Engineer: What stands out on this target is an acidic side chain, an aspartate on a helix, gripped by several binder residues at once. The target is a bacterial carrier domain-containing protein, and the binder is a nanobody. Both are numbered straight along the chains shown, not by an antibody scheme.

Target sequence: MGTEDKRVLELVAKVARKDVAAVSPDLRIAEDLGVKSVGRIELAALLEDELGVEIGNFEMRKPKTVREVIGLVNSKL

Starting binder sequence: EVQLVESGGGLVQAGGSLRLSCAASGSGFSIFAMGWYRQAPGKQRVVVASIFGSGLIYYSNSVKGRFTISRDNAKNTVYLQMNSLKPEDTAVYYCWLMDTDLTRYWGQGTQVTVSS

The two are predicted to dock like this:
Amino acid sequence: MGTEDKRVLELVAKVARKDVAAVSPDLRIAEDLGVKSVGRIELAALLEDELGVEIGNFEMRKPKTVREVIGLVNSKL
Amino acid sequence: EVQLVESGGGLVQAGGSLRLSCAASGSGFSIFAMGWYRQAPGKQRVVVASIFGSGLIYYSNSVKGRFTISRDNAKNTVYLQMNSLKPEDTAVYYCWLMDTDLTRYWGQGTQVTVSS
């Protein structure tokens, strides 16, 4: 897991209001972490701030799992 | 259209404190988040702190523990309390507002200079 993947996990955890240790790539964004439409927008904003990636509102709605969020971010790095 | 007006910048000795304010006014905007970026001479603008309508707060690692962001929703105003200032905090501090479509609006900036 690269340095940027750890940053993504930290931001997902921040938005989900959970400890980063409780966030794993297999968890589902909505069902397991409770991150819904508002939280996905928050996540996109934080990813842009911290990593400089631009993720549109429609794009951030597609990933179902944390792993898929990581993949989306890496595709834009 | 939205207007952002920053205030509270200035010159302060290292170890000192400043409080920045930024008031949003105008019509036709919604507030998803407000926050602060800063730009040191010759550098890119970088995030300092963000506060979201949900209550979520984010700080960059360089300011965490020293700066506190807060918001007065009735006044559409965001504040940045800056404590334990260091010379490396010297920058133009820009207020920003993000509406719900992720469009960011920027203030004109306020200079903060921290002398050793």
């Amino acid at each position: 897991m690269g340095t940027e993947d750890k940053r993504v996990l930290e931001l997902v955890a921040k938005v989900a209001r959970k400890d980063v240790a409780a966030v794993s790539p297999d968890l589902r964004i909505a069902e397991d972490l409770g991150v819904k439409s508002v939280g996905r927008i928050e996540l996109a904003a934080l990813l842009e701030d911290e990593l400089g990636v631009e993720i549109g509102n429609f794009e951030m709605r597609k990933p179902k799992t944390v792993r898929e969020v990581i993949g989306l971010v890496n595709s834009k790095l | 259209e939205v207007q952002l007006v920053e205030s509270g910048g200035g010159l302060v000795q290292a170890g000192g404190s400043l409080r920045l304010s930024c008031a949003a006014s105008g019509s036709g905007f919604s507030i998803f988040a407000m926050g602060w970026y800063r730009q040191a001479p010759g550098k890119q603008r970088v995030v300092v702190a963000s506060i979201f309508g949900s209550g979520l707060i984010y700080y960059s690692n360089s300011v965490k523990g020293r700066f506190t962001i807060s918001r007065d929703n009735a006044k559409n105003t965001v504040y940045l309390q800056m404590n334990s200032l260091k010379p490396e905090d010297t920058a133009v501090y820009y207020c920003w507002l993000m509406d719900t479509d992720l469009t960011r609006y920027w203030g004109q900036g306020t200079q903060v200079t921290v002398s050793s």

Which residues make that grip?

Analyst: The aspartate is target Asp49. Binder Arg104, in CDR3, forms a salt bridge with it, framework Tyr37 hydrogen-bonds to it, and Tyr37 and framework Val47 pack against it. Around it, binder Phe32 and Phe52 cover a largely greasy strip that includes target Val38, Ile41, Ala45 and Leu46. The CDR2 residues Ser54, Leu56 and Tyr58 reach target Arg17, Lys14 and Glu50. Every verdict on binding here derives from a computed interface score, and the structures are modelled too; nothing has been measured.

Engineer: Start in CDR2, with G55N. What does that glycine do?

Analyst: Binder Gly55 only comes near target Arg17, with no firm contact. The substitution is predicted to weaken binding greatly, so the baseline stays. The model finds no credible placement for Asn55, so there are no new contacts to read. Asparagine is larger than glycine, and the likely problem is a lack of room.

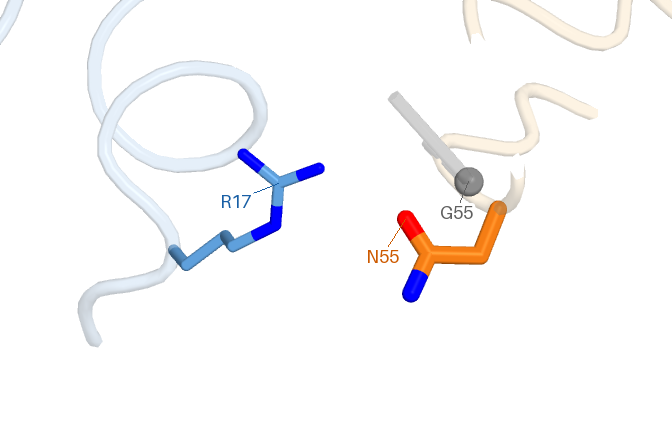
Close-up of G55N laid onto the earlier design's pose, with the old side chain gray, the new one orange and target Arg17 blue. Each close-up shows one of several predicted models, with close polar atoms joined by dashes; the text goes by what most predictions agree on, which may be fewer bonds.

Engineer: Next is S50R, also in CDR2, which puts a positive charge near Asp49.

Analyst: Binder Ser50 lies beside target Asp49 but makes little of it. The candidate ranks lower in silico, and the baseline is kept. Arg50 does form a salt bridge with Asp49, and its side chain packs on target Ala45 and hydrogen-bonds to that residue's backbone. But the whole binder shifts. Phe32 loses target Ile41 and Glu42, and Tyr37 loses its hydrogen bond to Asp49. New packing by binder Ile31, Met98 and Leu102 on target Val38, Ile41 and Ala44 apparently doesn't make up for that.

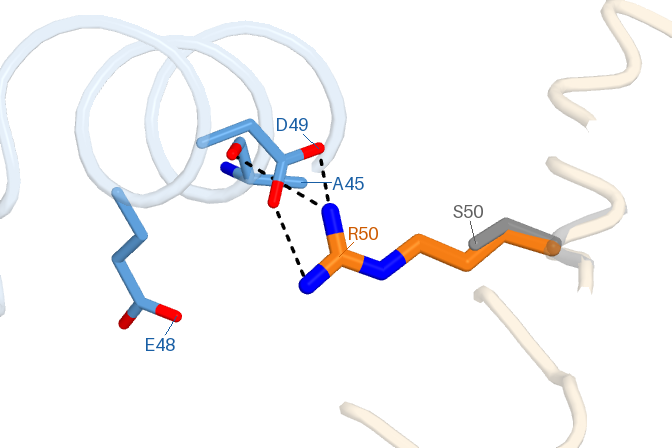
Close-up of S50R with the old binder laid onto the new pose, showing target Ala45, Glu48 and Asp49.

Engineer: What about S50A + L56F, two CDR2 changes together?

Analyst: Ser50 is the same near neighbor of Asp49. Binder Leu56 does more, packing on target Lys14, Val15, Arg17 and Glu42. The pair underperforms the baseline by a wide margin in silico and is dropped. Neither new residue gets a trustworthy position. Phenylalanine is bulkier than leucine and may not fit, but the pair can't show which change does the damage.

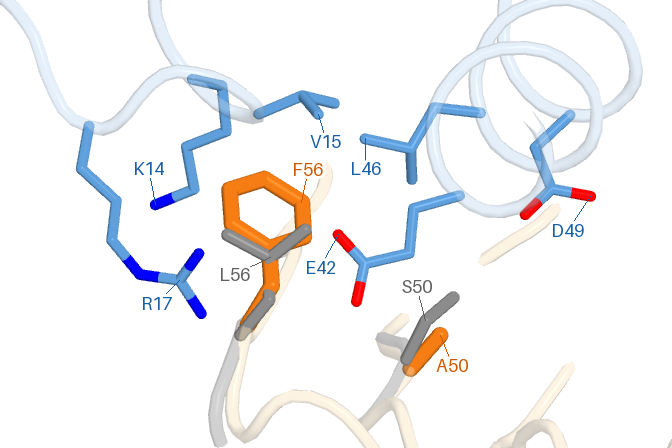
Close-up of L56F and S50A laid onto the earlier design's pose, with target Lys14, Val15, Arg17, Glu42, Leu46 and Asp49.

Engineer: Now A33G + D101R, one change in CDR1 and one in CDR3.

Analyst: Neither binder Ala33 nor binder Asp101 has a steady contact with the target. The candidate outperforms the starting design in silico and becomes the new baseline. Gly33 and Arg101 make no steady contact either, so the contacts don't explain the gain. Swapping a negative charge for a positive one may suit a target surface rich in acids, but the two changes are never separated.

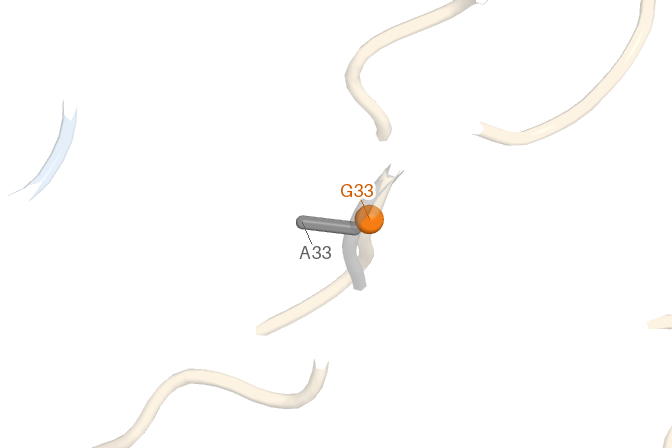
Close-up of A33G, where no target residue is close enough to be drawn.

Engineer: On that new baseline, try S54T. It keeps the hydroxyl and adds a methyl group.

Analyst: Binder Ser54, in CDR2, now hydrogen-bonds to target Glu42. The substitution is predicted to weaken binding, and the baseline stands. Oddly, Thr54 seems to gain contacts: hydrogen bonds to target Arg17 and Glu42, another to Arg17 from its own backbone, and packing on Glu42. The contact list doesn't explain the loss; crowding from the extra methyl is only a possibility.

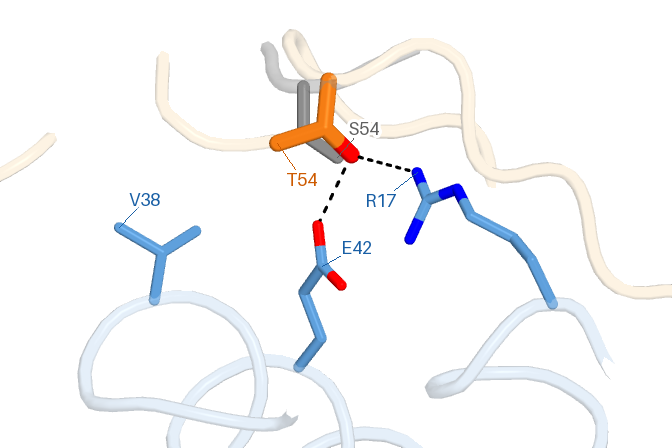
Close-up of S54T with target Arg17, Val38 and Glu42.

Engineer: F52T next, trading a CDR2 ring for a small polar side chain?

Analyst: Binder Phe52 packs on target Glu42, Ala45 and Leu46. The candidate ranks far lower in silico, so the baseline is unchanged. Thr52 has no dependable modelled position. The likely cause is lost greasy surface, since threonine is too small to cover what the ring covers.

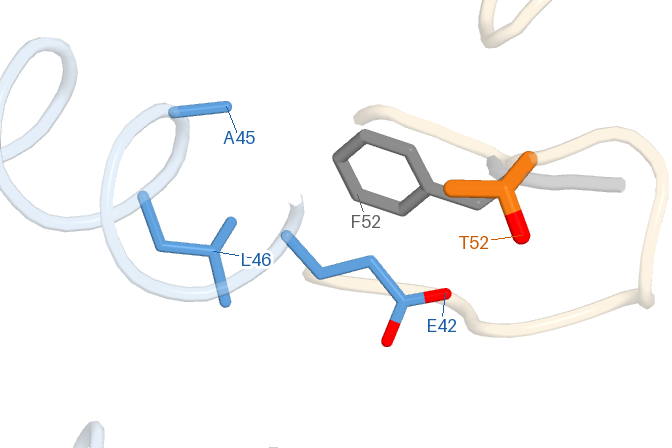
Close-up of F52T laid onto the earlier design's pose, with target Glu42, Ala45 and Leu46.

Engineer: F32Y in CDR1 only adds a hydroxyl. Does that matter?

Analyst: Binder Phe32 packs on target Val38, Ile41 and Glu42. With tyrosine, the candidate underperforms in silico, and the baseline holds. Tyr32 keeps Val38 and Ile41 but loses Glu42, which probably accounts for some of the drop. A new hydrogen bond from the Ser54 backbone to target Arg17 doesn't rescue it.

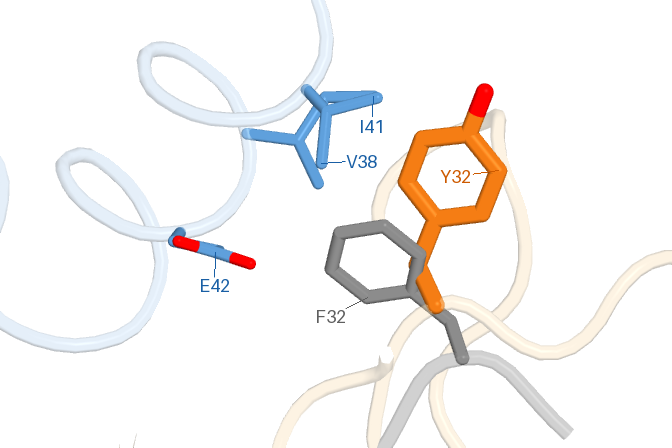
Close-up of F32Y with target Val38, Ile41 and Glu42.

Engineer: Back to position 54, this time with S54G, which removes the side chain altogether.

Analyst: The residue at stake is again the serine that hydrogen-bonds to target Glu42. Glycine is predicted to weaken binding, and the baseline is retained. Gly54 merely sits close to target Arg17 and Glu42. With no side chain it can't replace the serine's hydrogen bond, which is the likely reason.

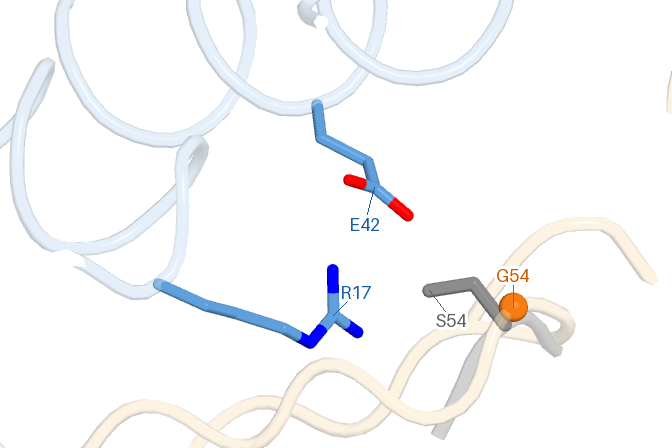
Close-up of S54G with target Arg17 and Glu42.

Engineer: Then F32Y + Y58R. The first change is familiar; what does Tyr58 touch?

Analyst: Binder Tyr58, in CDR2, packs on target Leu11, Lys14, Leu46 and Glu50 and hydrogen-bonds to Glu50, while Phe32 has its usual three partners. The pair ranks far lower in silico and is not carried forward. Neither new side chain is placed with any confidence. F32Y alone costs less, so Y58R seems to add harm in this pairing, perhaps because arginine brings a positive charge near target Lys14.

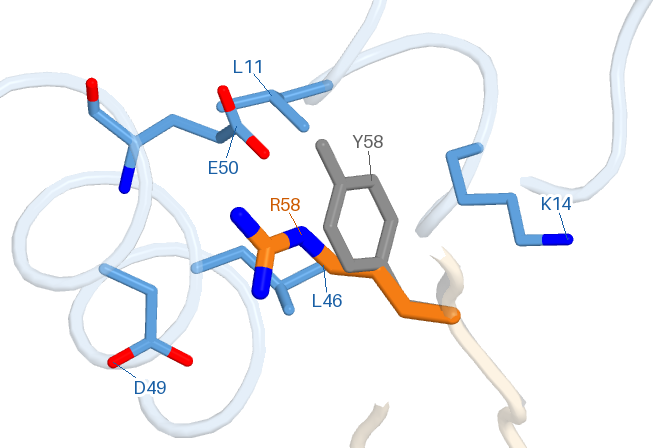
Close-up of Y58R laid onto the earlier design's pose, with target Leu11, Lys14, Leu46, Asp49 and Glu50.

Engineer: What happens to the Asp49 grip with R104W?

Analyst: Binder Arg104 holds the salt bridge to target Asp49. Its replacement is predicted to weaken binding severely, so the baseline stays. The model offers no reliable position for Trp104. Tryptophan carries no charge to pair with the aspartate, and that is the simplest explanation.

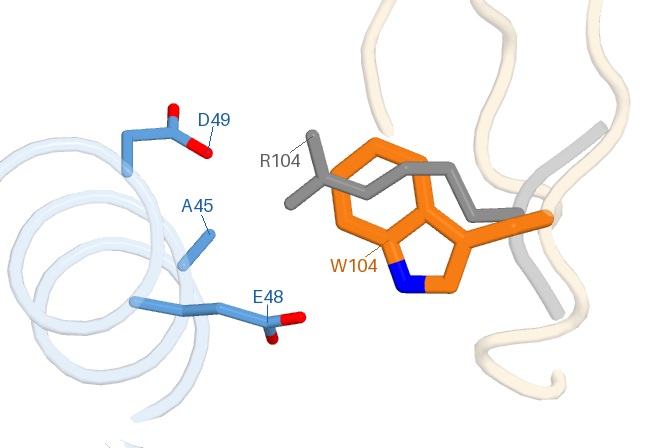
Close-up of R104W laid onto the earlier design's pose, with target Ala45, Glu48 and Asp49.

Engineer: L56W puts a large aromatic at position 56, with no second change this time.

Analyst: Leu56 is the CDR2 residue packing on target Lys14, Val15, Arg17 and Glu42. The candidate underperforms badly in silico, and the baseline remains. Trp56 can't be placed convincingly. Size is the probable obstacle, as the indole is much larger than leucine's side chain.

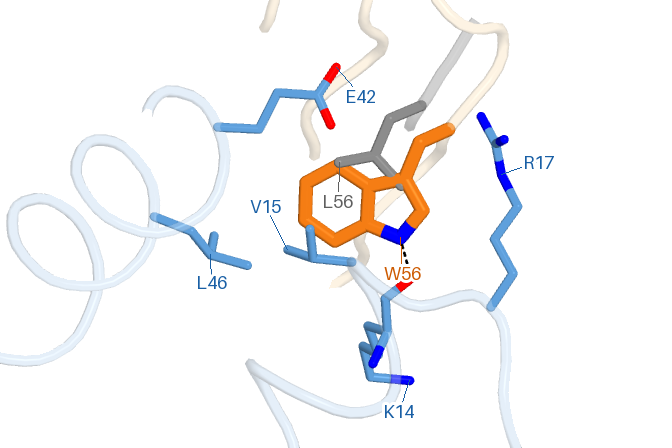
Close-up of L56W with target Lys14, Val15, Arg17, Glu42 and Leu46.

Engineer: And Y58D, which swaps the tyrosine for an acid?

Analyst: Tyr58 packs on target Leu11, Lys14, Leu46 and Glu50, with a hydrogen bond to Glu50. The candidate ranks level with the baseline in silico, so it isn't adopted. Asp58 forms salt bridges with target Arg7 and Lys14 and still packs on Lys14 and Leu46, while the Ser54 backbone gains a hydrogen bond to target Arg17. Against that, Asp58 sits close to Glu50, another negative charge. The gains and costs plausibly cancel.

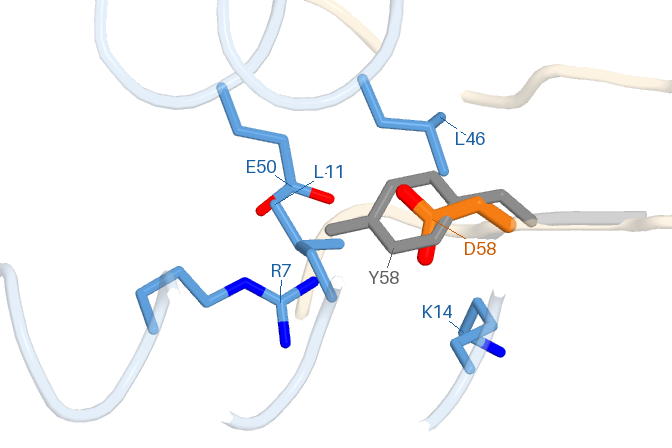
Close-up of Y58D with target Arg7, Leu11, Lys14, Leu46 and Glu50.

Engineer: If charge is what counts at position 104, R104K is a fair test.

Analyst: It preserves the positive charge that Arg104 uses against target Asp49. Even so, binding is predicted to weaken greatly, and the baseline is kept. Lys104 still makes the salt bridge with Asp49, so the listed contacts don't explain so large a drop. Charge alone is evidently not enough in the predictions.

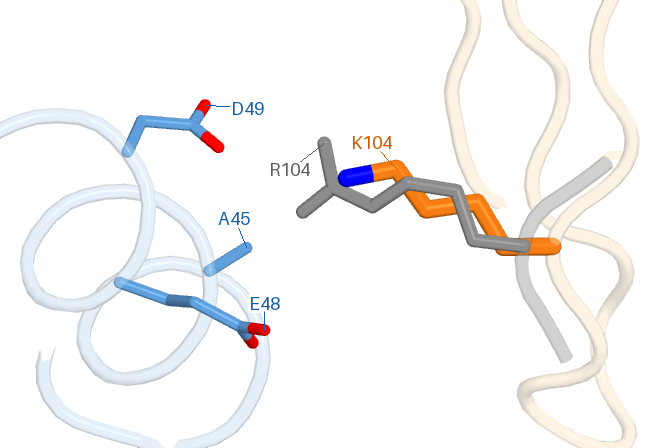
Close-up of R104K with target Ala45, Glu48 and Asp49.

Engineer: F32L + L56F swaps the kinds of side chain between CDR1 and CDR2.

Analyst: Phe32 covers target Val38, Ile41 and Glu42; Leu56 covers Lys14, Val15, Arg17 and Glu42. The candidate ranks far below the baseline in silico and is set aside. Neither Leu32 nor Phe56 settles into a believable position. Losing the ring at 32 and adding one at 56 could each hurt, and this pair can't divide the blame.

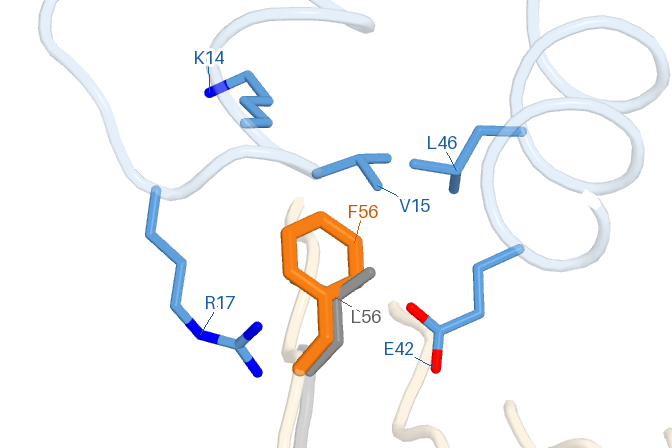
Close-up of L56F with target Lys14, Val15, Arg17, Glu42 and Leu46.

Engineer: Position 58 tolerates an acid, then. Does Y58L, a purely greasy choice, work?

Analyst: The tyrosine combines packing on target Leu11, Lys14, Leu46 and Glu50 with its hydrogen bond to Glu50. Leucine is predicted to weaken binding by a large margin, leaving the baseline in place. No confident contacts emerge for Leu58. It has no polar group to answer the charged residues here, which is probably why it fails where aspartate doesn't.

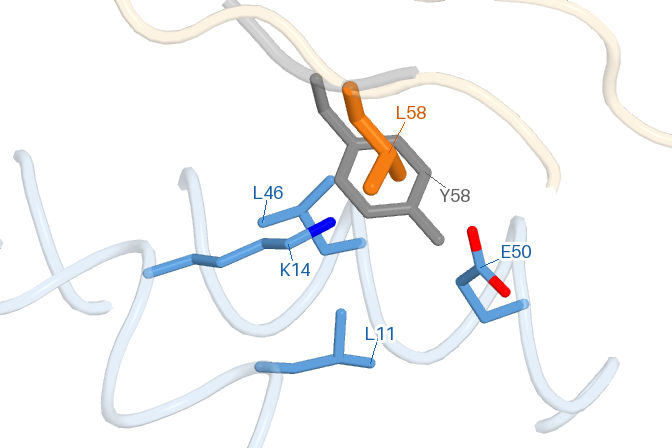
Close-up of Y58L with target Leu11, Lys14, Leu46 and Glu50.

Engineer: Y58G strips the same position bare.

Analyst: The same tyrosine contacts are at risk: packing on four target residues and the Glu50 hydrogen bond. The candidate is far weaker than the baseline in the predictions and goes no further. Gly58 has no well-defined modelled position. Having no side chain, it can supply neither packing nor a polar partner, a likely reason for the drop.

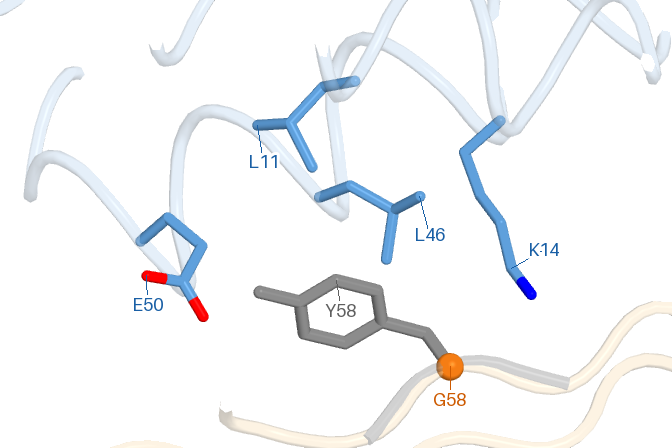
Close-up of Y58G laid onto the earlier design's pose, with target Leu11, Lys14, Leu46 and Glu50.

Engineer: Position 32 again, with F32W. Does a larger ring cover more?

Analyst: Phe32 reaches target Val38, Ile41 and Glu42. Tryptophan ranks lower in silico, and the baseline survives. Trp32 packs on Val38 and Ile41 but not Glu42, just as tyrosine does, and Tyr58 loses target Leu11. Those lost contacts are the likely cause, so a bigger ring brings no extra coverage here.

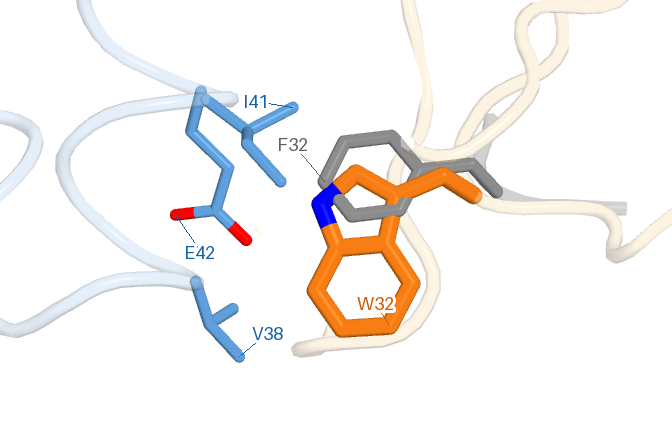
Close-up of F32W with target Val38, Ile41 and Glu42.

Engineer: L102G removes a greasy side chain from CDR3. What is it doing there?

Analyst: Binder Leu102 packs on target Ile41 and Asn57. The substitution is predicted to strengthen binding, and the candidate becomes the baseline. Gly102 scarcely contacts either residue, and some packing goes elsewhere: Leu56 loses target Val15, and Tyr58 loses Leu11 and Glu50. In return, the backbone of neighboring Arg101 hydrogen-bonds to target Asn57. Glycine's small size may allow that approach, though one hydrogen bond doesn't clearly explain the gain.

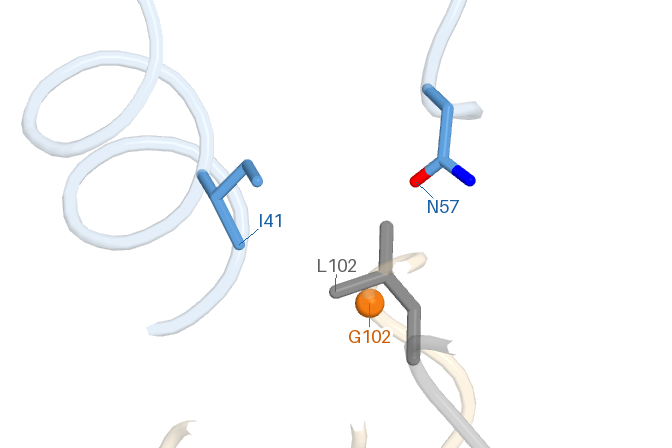
Close-up of L102G with target Ile41 and Asn57.

Engineer: Which design is best overall, then?

Analyst: This last baseline, which carries A33G + D101R + L102G. It ranks far higher than the starting design in silico, with moderate confidence in its modelled interface.

Final binder sequence: EVQLVESGGGLVQAGGSLRLSCAASGSGFSIFGMGWYRQAPGKQRVVVASIFGSGLIYYSNSVKGRFTISRDNAKNTVYLQMNSLKPEDTAVYYCWLMDTRGTRYWGQGTQVTVSS

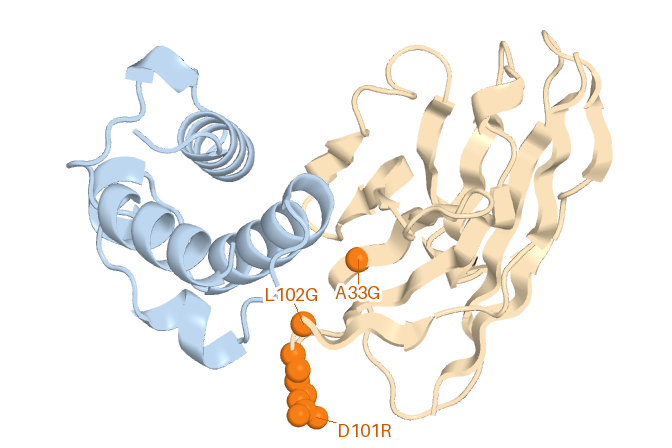
The whole final complex, target pale blue and binder pale orange, with the side chains that differ from the start shown as orange spheres.

Engineer: So what does this target want from a binder?

Analyst: The predictions favor arginine at binder position 104, facing target Asp49; lysine keeps the charge but not the predicted strength. They favor phenylalanine at 32, over target Val38, Ile41 and Glu42, since tyrosine and tryptophan both rank lower. Phenylalanine also belongs at 52, over target Glu42, Ala45 and Leu46, where small, polar threonine fails.

In CDR2, keep leucine at 56: tryptophan fails alone, and phenylalanine fails in both pairs that include it. Keep serine at 54, since threonine and glycine both rank lower, and glycine at 55, where asparagine does badly. Position 58 needs a side chain with polar character, and tyrosine and aspartate come out level. Avoid leucine or glycine there, and treat arginine with caution, as it is tried only alongside F32Y. At 50, arginine wins its salt bridge with Asp49 but disturbs the rest, so serine is preferred; alanine has no test of its own.

In CDR3, glycine at 102 is favored over leucine. Gly33 and Arg101 are worth keeping as a pair, though which of them helps remains open. More broadly, a new contact is worth little in these predictions if it displaces the ones already holding the site.